Side-chain edits at an antibody interface with a DUF2188 domain

The surface covered on the target, a DUF2188 domain-containing protein from Mycobacteriaceae, comprises one face of a helix and the strand leading to the end of the sequence. The binder is an antibody Fv. Structures and outcomes alike are computed, so every verdict rests on prediction rather than assay.

Target sequence: MTAKWDVVVVAPFEQGIERPSDEDLQSTTIDGADEADARQMYAEKLQAAGVQRHTAVQLRCDGRIIEQWPG

Starting design: VH: EVQLQQSGAELVKPGASVKISCKASGYTFTDDSMNWVKQSRGKSLEWIGYIYPSSGYTNYNQRFKGKATLTVDKSSSTAYIQLNSLTSEDSAVYYCARQAEKKTLLMDYWGQGTSVTVSS VL: DIVMTQTTSSLSASLGDRVTISCRASQDIYDRVNWYQQKPDGTVKLLLYYTNKLQSGVPSRFSGSGSGTDYSLTISNLEPEDIATYYCQQNYPMPPTFGGGTKLEIK

In silico complex, binder last:
């Protein structure tokens, strides 16, 4: 079976929350066609997320985090 | 303790190739990407690229495509960089550096460096 | 590529001093700066990441600050072991790029 690669973006559902709890966060999962596609998406989402506080981006393989920022 | 042990200094002629090794210990080698960084004499550091040992996936700085090739040997926990078609501009110290646990392009442990001198 | 500039290439200070090393990015890098220490023997060590987060095992006399394009590393109460060259590195877009380094000498 081919490994499943995806990107998760985790961000507050509202801007301006200074100390968000897990309940304040919304996650969006985007499937990659393969590792290369997922890693390209990860780079793009990481750059786009650079201006928002409390936003995290995760690169995953079979549900396991391979890379994340800011952590 | 995490350690990265690099192979010894190289003195080579223009046009040749060299292969530098970086043997990792103290962590699970396949868990974290291995970066390579070049430092020319009296100059700053340049990121060459990384390899993710579990899959062999590589990401290169465009400036080093065609110059550098990154590989791994998972059974010996060793990463390699091969530098081709050497010129004097390739004379530098080359470092391997481990990606900090899951943190993108954060290099927490570095090898001791390998000096490459290209002379005619 | 983003250019990281450390205009001070070397500085001298006395033991116990407080020094600040500056780093400027050619564009906004959204606090994504790391700092590395390179000892005279070539040994490289991560000090700080994400502008002001201290790497495990690094003394609290090291601190970082900045935003936008301007970032700095501050070393308080200088000790002899702080003789080194300090590099900033941006971690925002690929490829990561480094400043030219600031060599610190203790007089």
């Amino acid at each position: 079976m081919t490994a499943k690669w995806d990107v998760v973006v985790v961000a507050p559902f509202e801007q301006g929350i200074e100390r968000p709890s897990d309940e304040d966060l919304q996650s969006t999962t985007i499937d990659g066609a393969d590792e290369a596609d997922a890693r390209q998406m990860y780079a793009e989402k990481l750059q786009a997320a650079g201006v928002q506080r409390h936003t995290a981006v995760q690169l995953r393989c079979d549900g396991r985090i391979i890379e994340q920022w800011p952590g | 303790e995490v350690q990265l042990q690099q192979s010894g200094a190289e003195l080579v002629k223009p046009g040749a190739s060299v292969k530098i090794s970086c043997k990792a210990s103290g962590y699970t080698f396949t868990d974290d990407s291995m970066n390579w960084v070049k430092q020319s004499r009296g100059k700053s550091l340049e990121w060459i690229g990384y390899i993710y040992p579990s899959s062999g996936y590589t990401n290169y700085n465009q400036r080093f495509k065609g110059k550098a090739t990154l590989t791994v040997d998972k059974s010996s926990s060793t990463a390699y960089i091969q530098l081709n078609s050497l010129t004097s501009e390739d004379s530098a110290v080359y470092y391997c550096a481990r990606q900090a646990e899951k943190k993108t392009l954060l290099m927490d442990y570095w090898g001791q460096g390998t000096s490459v001198t290209v002379s005619s | 590529d983003i250019v990281m500039t450390q205009t001070t290439s070397s500085l001298s200070a006395s033991l116990g001093d407080r020094v600040t090393i500056s780093c400027r990015a050619s564009q906004d890098i959204y606090d994504r700066v790391n700092w590395y220490q390179q000892k005279p023997d070539g040994t490289v060590k991560l000090l700080l990441y994400y502008t002001n987060k201290l790497q495990s095992g690094v003394p609290s006399r090291f601190s970082g600050s900045g935003s936008g394009t301007d970032y700095s590393l501050t070393i308080s109460n200088l000790e002899p072991e702080d003789i080194a060259t300090y590099y900033c590195q941006q971690n925002y877009p690929m490829p990561p790029t480094f400043g030219g380094g600031t060599k610190l000498e203790i007089k």

Numbering is sequential along each chain and follows no antibody scheme. Each trial is made from, and compared with, the template, meaning the best design so far.

Trial 1 makes heavy-chain Y52V in CDR-H2, where the tyrosine rests against target Arg39 and Ile66. The edit seems to diminish predicted affinity, and the template stands. Valine keeps Arg39 but loses Ile66, and the pose shifts, breaking hydrogen bonds to target Glu35 and Arg39. The larger ring probably bridges helix and strand as valine cannot.

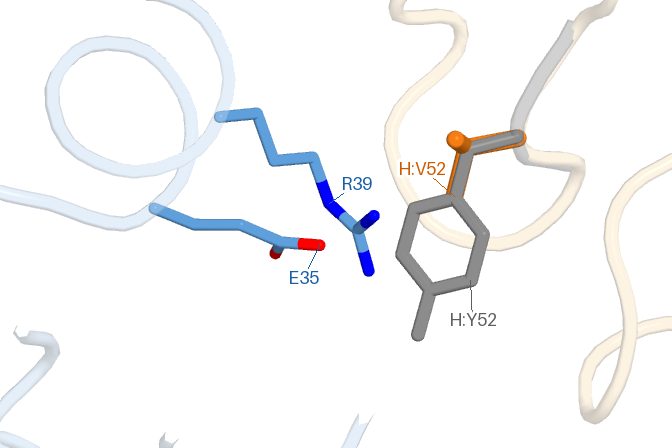
Heavy-chain Y52V near target Glu35 and Arg39, with the old binder laid onto the new pose (old side chain gray, new orange, target residues blue). In every panel, a dashed line is a polar contact in that particular model; only those that persist from model to model count as bonds in the text.

Trial 2 pairs heavy-chain Q99M in CDR-H3 with light-chain Y49W in the framework. The glutamine lies against target Glu67, while the tyrosine has no steady target contact. In the prediction, the pair appears to boost binding, and both edits enter the template. Methionine stays against Glu67, tryptophan grazes target Pro70 and Gly71, and heavy-chain Tyr50 moves its hydrogen bond from target Arg39 to Glu67. Better nonpolar packing may contribute, but neither edit is isolated.

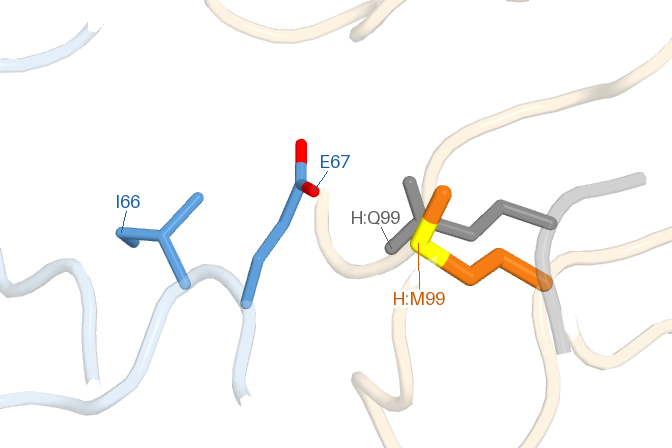
Heavy-chain Q99M near target Ile66 and Glu67.

Trial 3 makes light-chain Y92F in CDR-L3, where the tyrosine touches target Gly50 and Val51. The edit is expected to leave the complex about as strong, and it is not retained. Phenylalanine meets target Gln47, Gly50 and Trp69, suggesting that the hydroxyl is dispensable.

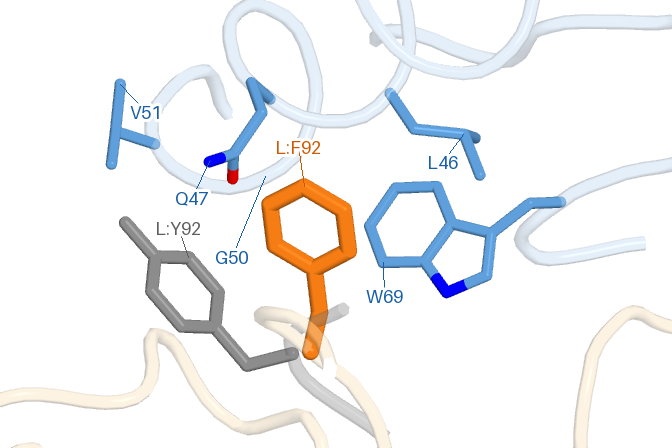
Light-chain Y92F near target Gln47, Gly50, Val51 and Trp69.

Trial 4 makes heavy-chain L106F at a CDR-H3 leucine with no steady target contact. Predicted binding strength seems far lower than for the template, which stands. The variant cannot be placed reliably on the target, so contacts do not explain the loss. The bulkier ring may disturb the loop.

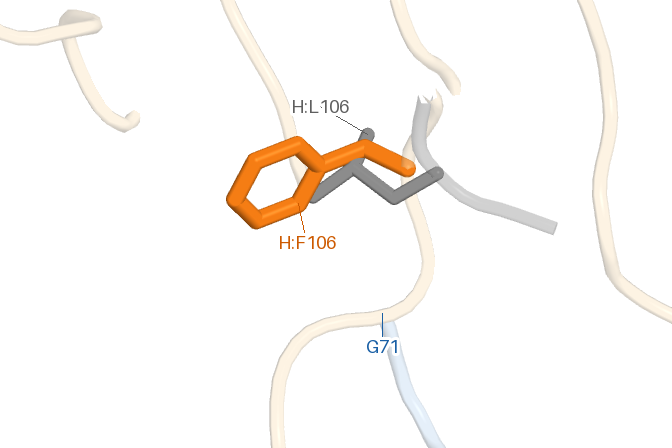
Heavy-chain L106F near target Gly71, with the variant laid onto the template's pose.

Trial 5 examines heavy-chain S33N in CDR-H1, where the serine only just reaches target Glu67. Modelled binding is enhanced, and the edit joins the template. Asparagine hydrogen-bonds to Glu67, and heavy-chain Tyr50 returns to target Arg39. The longer side chain probably brings a donor within reach of the carboxylate.

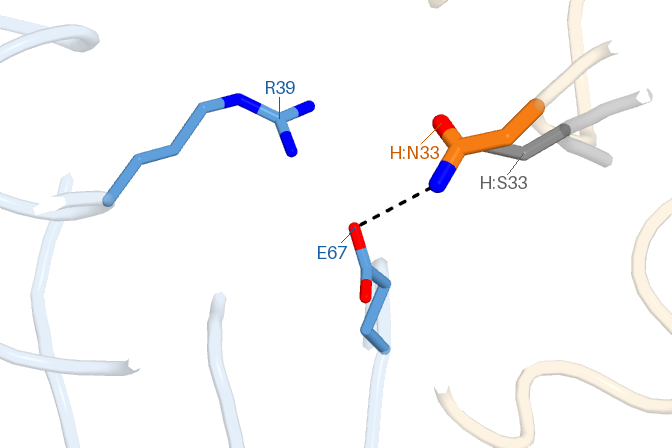
Heavy-chain S33N near target Arg39 and Glu67.

Trial 6 combines heavy-chain T104L in CDR-H3 with light-chain P93M in CDR-L3. The threonine hydrogen-bonds to target Tyr42 and Glu67, touches Leu46 and pairs with the Gln68 backbone; the proline grazes target Gln47. For predicted binding, the combination is detrimental, and it is dropped. Leucine keeps the backbone pairing and touches target Tyr42 and Trp69, while methionine makes no lasting contact. Losing the threonine hydroxyl is a plausible cause, though replacing proline may also matter.

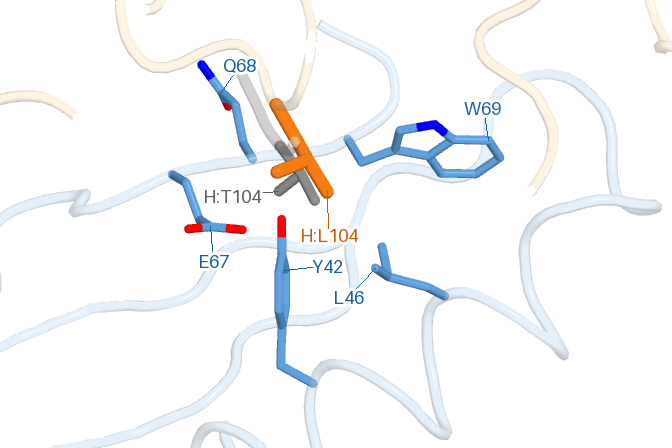
Heavy-chain T104L near target Tyr42, Glu67, Gln68 and Trp69.

Trial 7 joins heavy-chain K103G in CDR-H3 with light-chain Y92F. The lysine lies against target Trp69; the tyrosine touches target Gln47 and Gly50 and bonds to the Gln47 backbone. The pair seems to diminish predicted affinity greatly, and the template stands. The pose shifts, with glycine only brushing target Gln68 and Pro70 and phenylalanine meeting the helix and Trp69. Since Y92F alone is neutral in an earlier template, glycine's flexibility and missing side chain are the likelier cause.

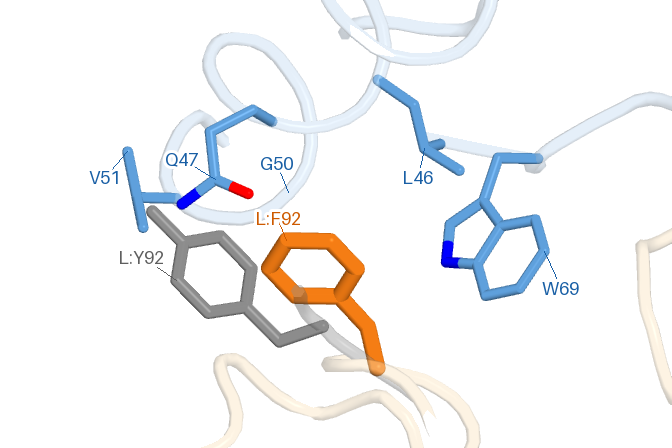
Light-chain Y92F near target Leu46, Gln47, Gly50 and Trp69.

Trial 8 joins heavy-chain K103R with light-chain Y92F, starting from the same lysine and tyrosine contacts. As computed, the pair appears to boost binding, and both edits enter the template. Arginine lies along target Gln68 and Gly71 and bonds to the Pro70 backbone, while phenylalanine meets target Gln47, Gly50, Val51 and Trp69. Only heavy-chain position 103 separates this variant from the preceding one, so arginine is clearly favored over glycine, probably for its reach and hydrogen-bond donors.

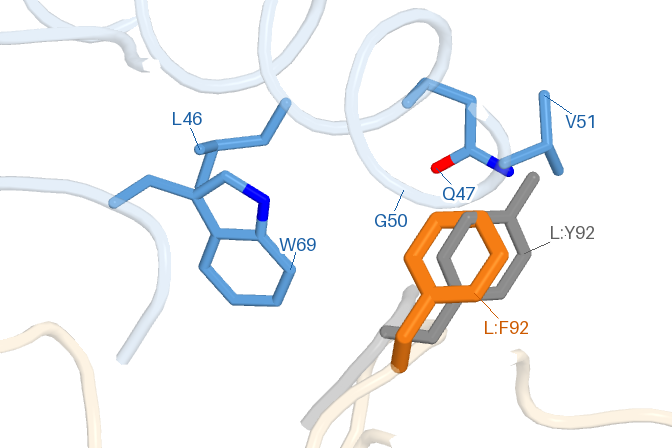
Light-chain Y92F beside target Gln47, Gly50, Val51 and Trp69.

Trial 9 makes heavy-chain Y50T and T104R. The CDR-H2 tyrosine hydrogen-bonds to target Arg39 and Glu67, and the threonine to target Tyr42, Glu67 and the Gln68 backbone. The edits are expected to weaken the complex greatly, and neither is kept. Heavy-chain Thr50 has no steady target contact, while Arg104 forms a salt bridge with target Glu67 but lacks the bond to Tyr42. The new charge pair apparently cannot replace the lost ring and hydrogen bonds.

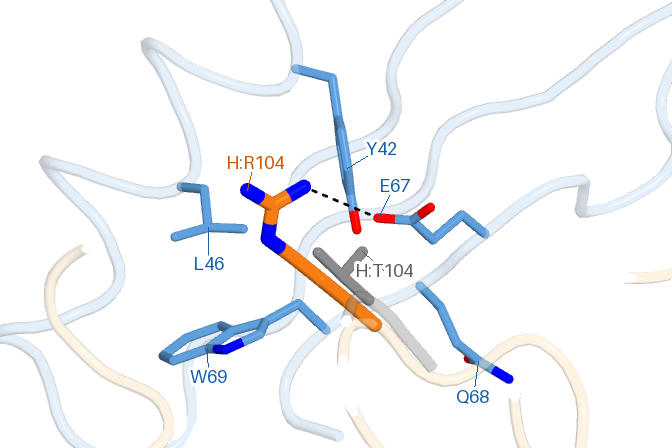
Heavy-chain T104R near target Tyr42, Leu46, Glu67 and Trp69.

Trial 10 makes heavy-chain E101H and T104G in CDR-H3. Both original residues bond through their backbones to target Gln68, and the threonine also bonds to target Tyr42 and Glu67. Predicted binding strength seems far lower than for the template, which stands. Histidine preserves its backbone bond, but glycine only skims Glu67 and Gln68. The contacts point to the missing threonine, although a cost from histidine cannot be excluded.

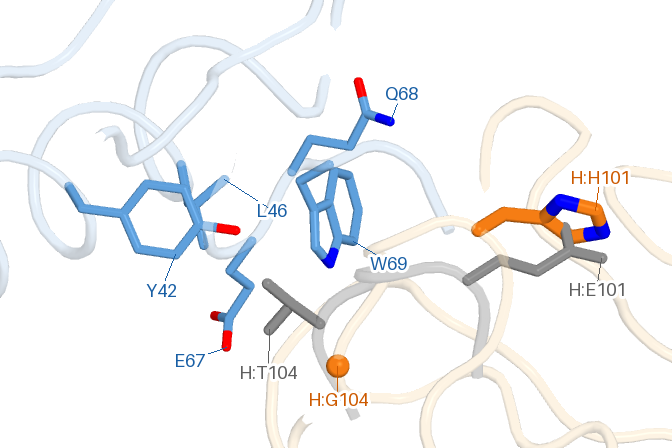
Heavy-chain T104G and E101H near target Tyr42, Glu67 and Gln68.

Trial 11 examines light-chain R32L in CDR-L1, where the arginine bonds to the backbone of target Ala49 and Gly50 and leans against Gly50 and Trp69. Modelled binding is diminished, and the edit is dropped. Leucine touches target Trp69 and Pro70, but its side chain cannot donate hydrogen bonds. Exposed carbonyls at the end of the helix probably suit a long, positively charged donor better.

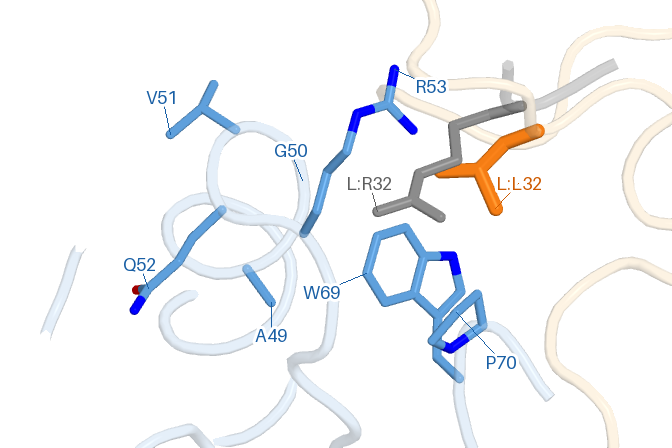
Light-chain R32L near target Ala49, Gly50, Trp69 and Pro70.

Trial 12 makes heavy-chain N33S and M99G, where the asparagine hydrogen-bonds to target Glu67 and the methionine rests against it. For predicted binding, the pair is strongly detrimental, and the template stands. Neither new residue holds a target contact, and heavy-chain Thr104 loses its bonds to target Tyr42 and Gln68. Shortening both side chains probably loosens the whole arrangement around Glu67.

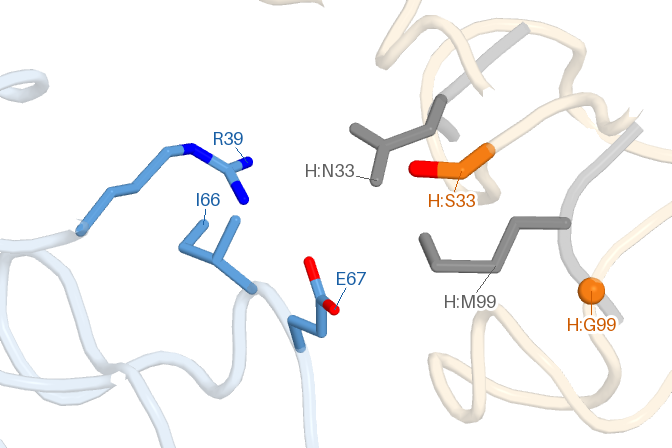
Heavy-chain M99G and N33S near target Arg39, Ile66 and Glu67.

Trial 13 combines heavy-chain T104G with light-chain Y30G in CDR-L1. The threonine bonds to target Tyr42, Glu67 and Gln68, and the tyrosine covers target Val51. The pair seems to diminish predicted affinity and is not retained. Heavy-chain Gly104 keeps only the backbone pairing with Gln68, and light-chain Gly30 scarcely reaches Val51. Either lost side chain could account for the decline.

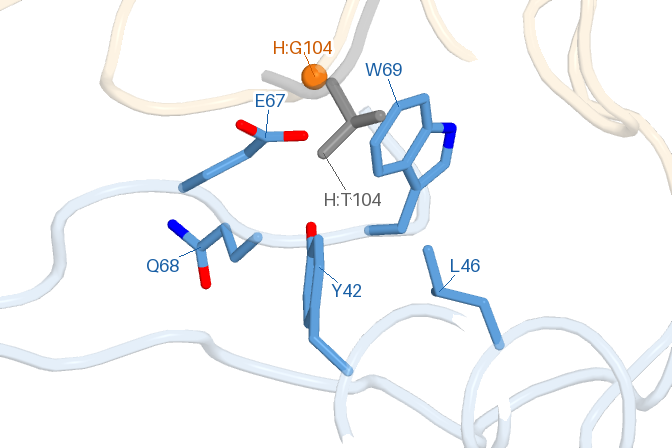
Heavy-chain T104G near target Tyr42, Glu67 and Gln68.

Trial 14 pairs heavy-chain Y50F with light-chain F92S. The tyrosine bonds to target Arg39 and Glu67, and the phenylalanine touches target Gln47, Gly50, Val51 and Trp69. In the prediction, the pair appears neutral, and the template stands. Heavy-chain Phe50 only grazes the tyrosine's partners, while light-chain Ser92 bonds to the target Gly50 backbone. Neither the lost hydroxyl nor the lost ring seems essential, though the edits could offset each other.

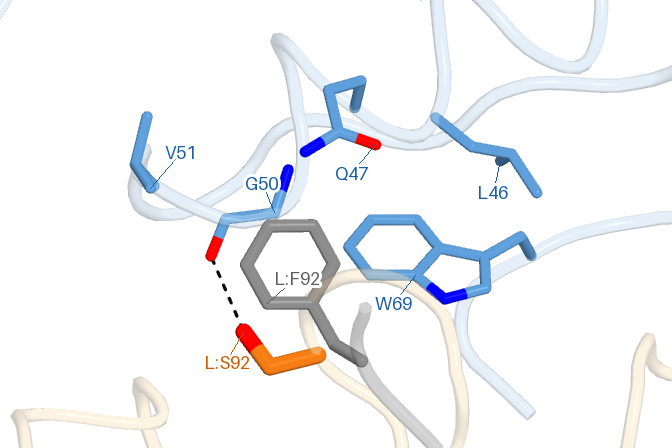
Light-chain F92S near target Gln47, Gly50, Val51 and Trp69.

Trial 15 makes heavy-chain Y57V in CDR-H2, where the tyrosine lies against target Glu35 and Arg39. The edit is expected to leave the strength of the complex about unchanged, and it is not adopted. Valine touches the same residues, suggesting that a smaller nonpolar side chain suffices here.

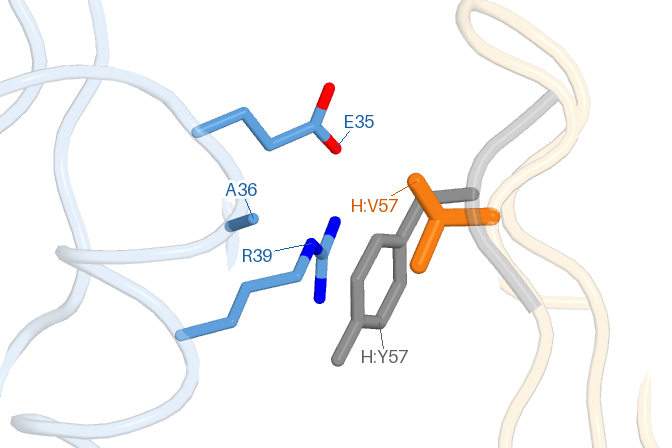
Heavy-chain Y57V near target Glu35, Ala36 and Arg39.

Trial 16 combines heavy-chain Y50H with light-chain R32L. The tyrosine bonds to target Arg39 and Glu67; the arginine bonds to the backbone of target Ala49 and Gly50 and touches Trp69. Predicted binding strength seems far lower than for the template, which stands. No dependable pose emerges, so there are no contacts to interpret. R32L alone costs less, suggesting that the smaller, more polar histidine ring adds to the loss.

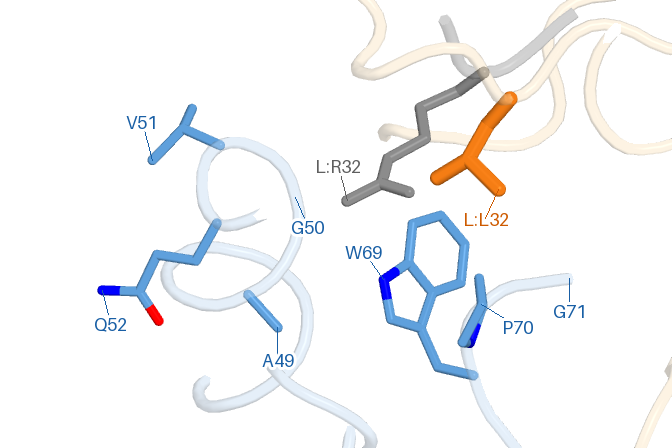
Light-chain R32L near target Ala49, Gly50 and Trp69, with the variant laid onto the template's pose.

The best design overall comes from trial 8 and is predicted to bind far better than the start, with a confidently modelled interface. It carries heavy-chain S33N, Q99M and K103R and light-chain Y49W and Y92F.

Final design: VH: EVQLQQSGAELVKPGASVKISCKASGYTFTDDNMNWVKQSRGKSLEWIGYIYPSSGYTNYNQRFKGKATLTVDKSSSTAYIQLNSLTSEDSAVYYCARMAEKRTLLMDYWGQGTSVTVSS VL: DIVMTQTTSSLSASLGDRVTISCRASQDIYDRVNWYQQKPDGTVKLLLWYTNKLQSGVPSRFSGSGSGTDYSLTISNLEPEDIATYYCQQNFPMPPTFGGGTKLEIK

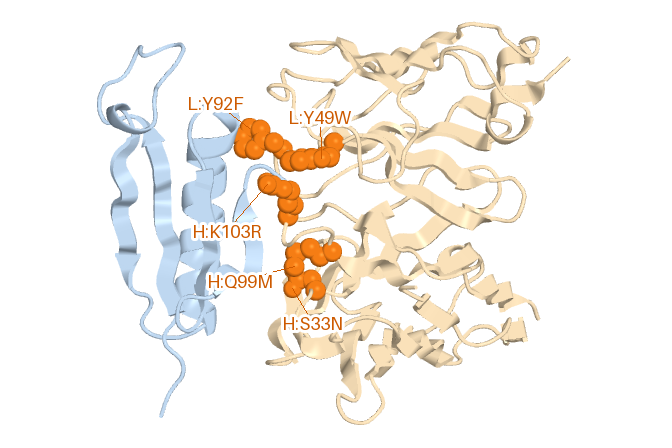
The whole final complex, with the target pale blue, the binder pale orange and side chains that differ from the start as orange spheres.

The predictions favor a binder that follows the target's terminal strand and surrounds its Glu67. On the heavy chain, this means an amide donor at 33, a small hydroxyl-bearing threonine at 104 that also reaches target Tyr42, and CDR-H3 backbone pairing with target Gln68. A long arginine at heavy-chain 103 engages the target's tail, and tyrosine at heavy-chain 52 reaches target Ile66. On the light chain, arginine at 32 supplies donors to the end of the helix. Heavy-chain Met99 and light-chain Trp49 are favored as a pair.

The predictions tolerate valine at heavy-chain 57, either tyrosine or phenylalanine at light-chain 92, and serine there alongside phenylalanine at heavy-chain 50. They disfavor valine at heavy-chain 52, phenylalanine at heavy-chain 106 and leucine at light-chain 32. On the evidence of combined edits, they also disfavor glycine in CDR-H3, the tested replacements for heavy-chain Thr104, and threonine or histidine at heavy-chain 50.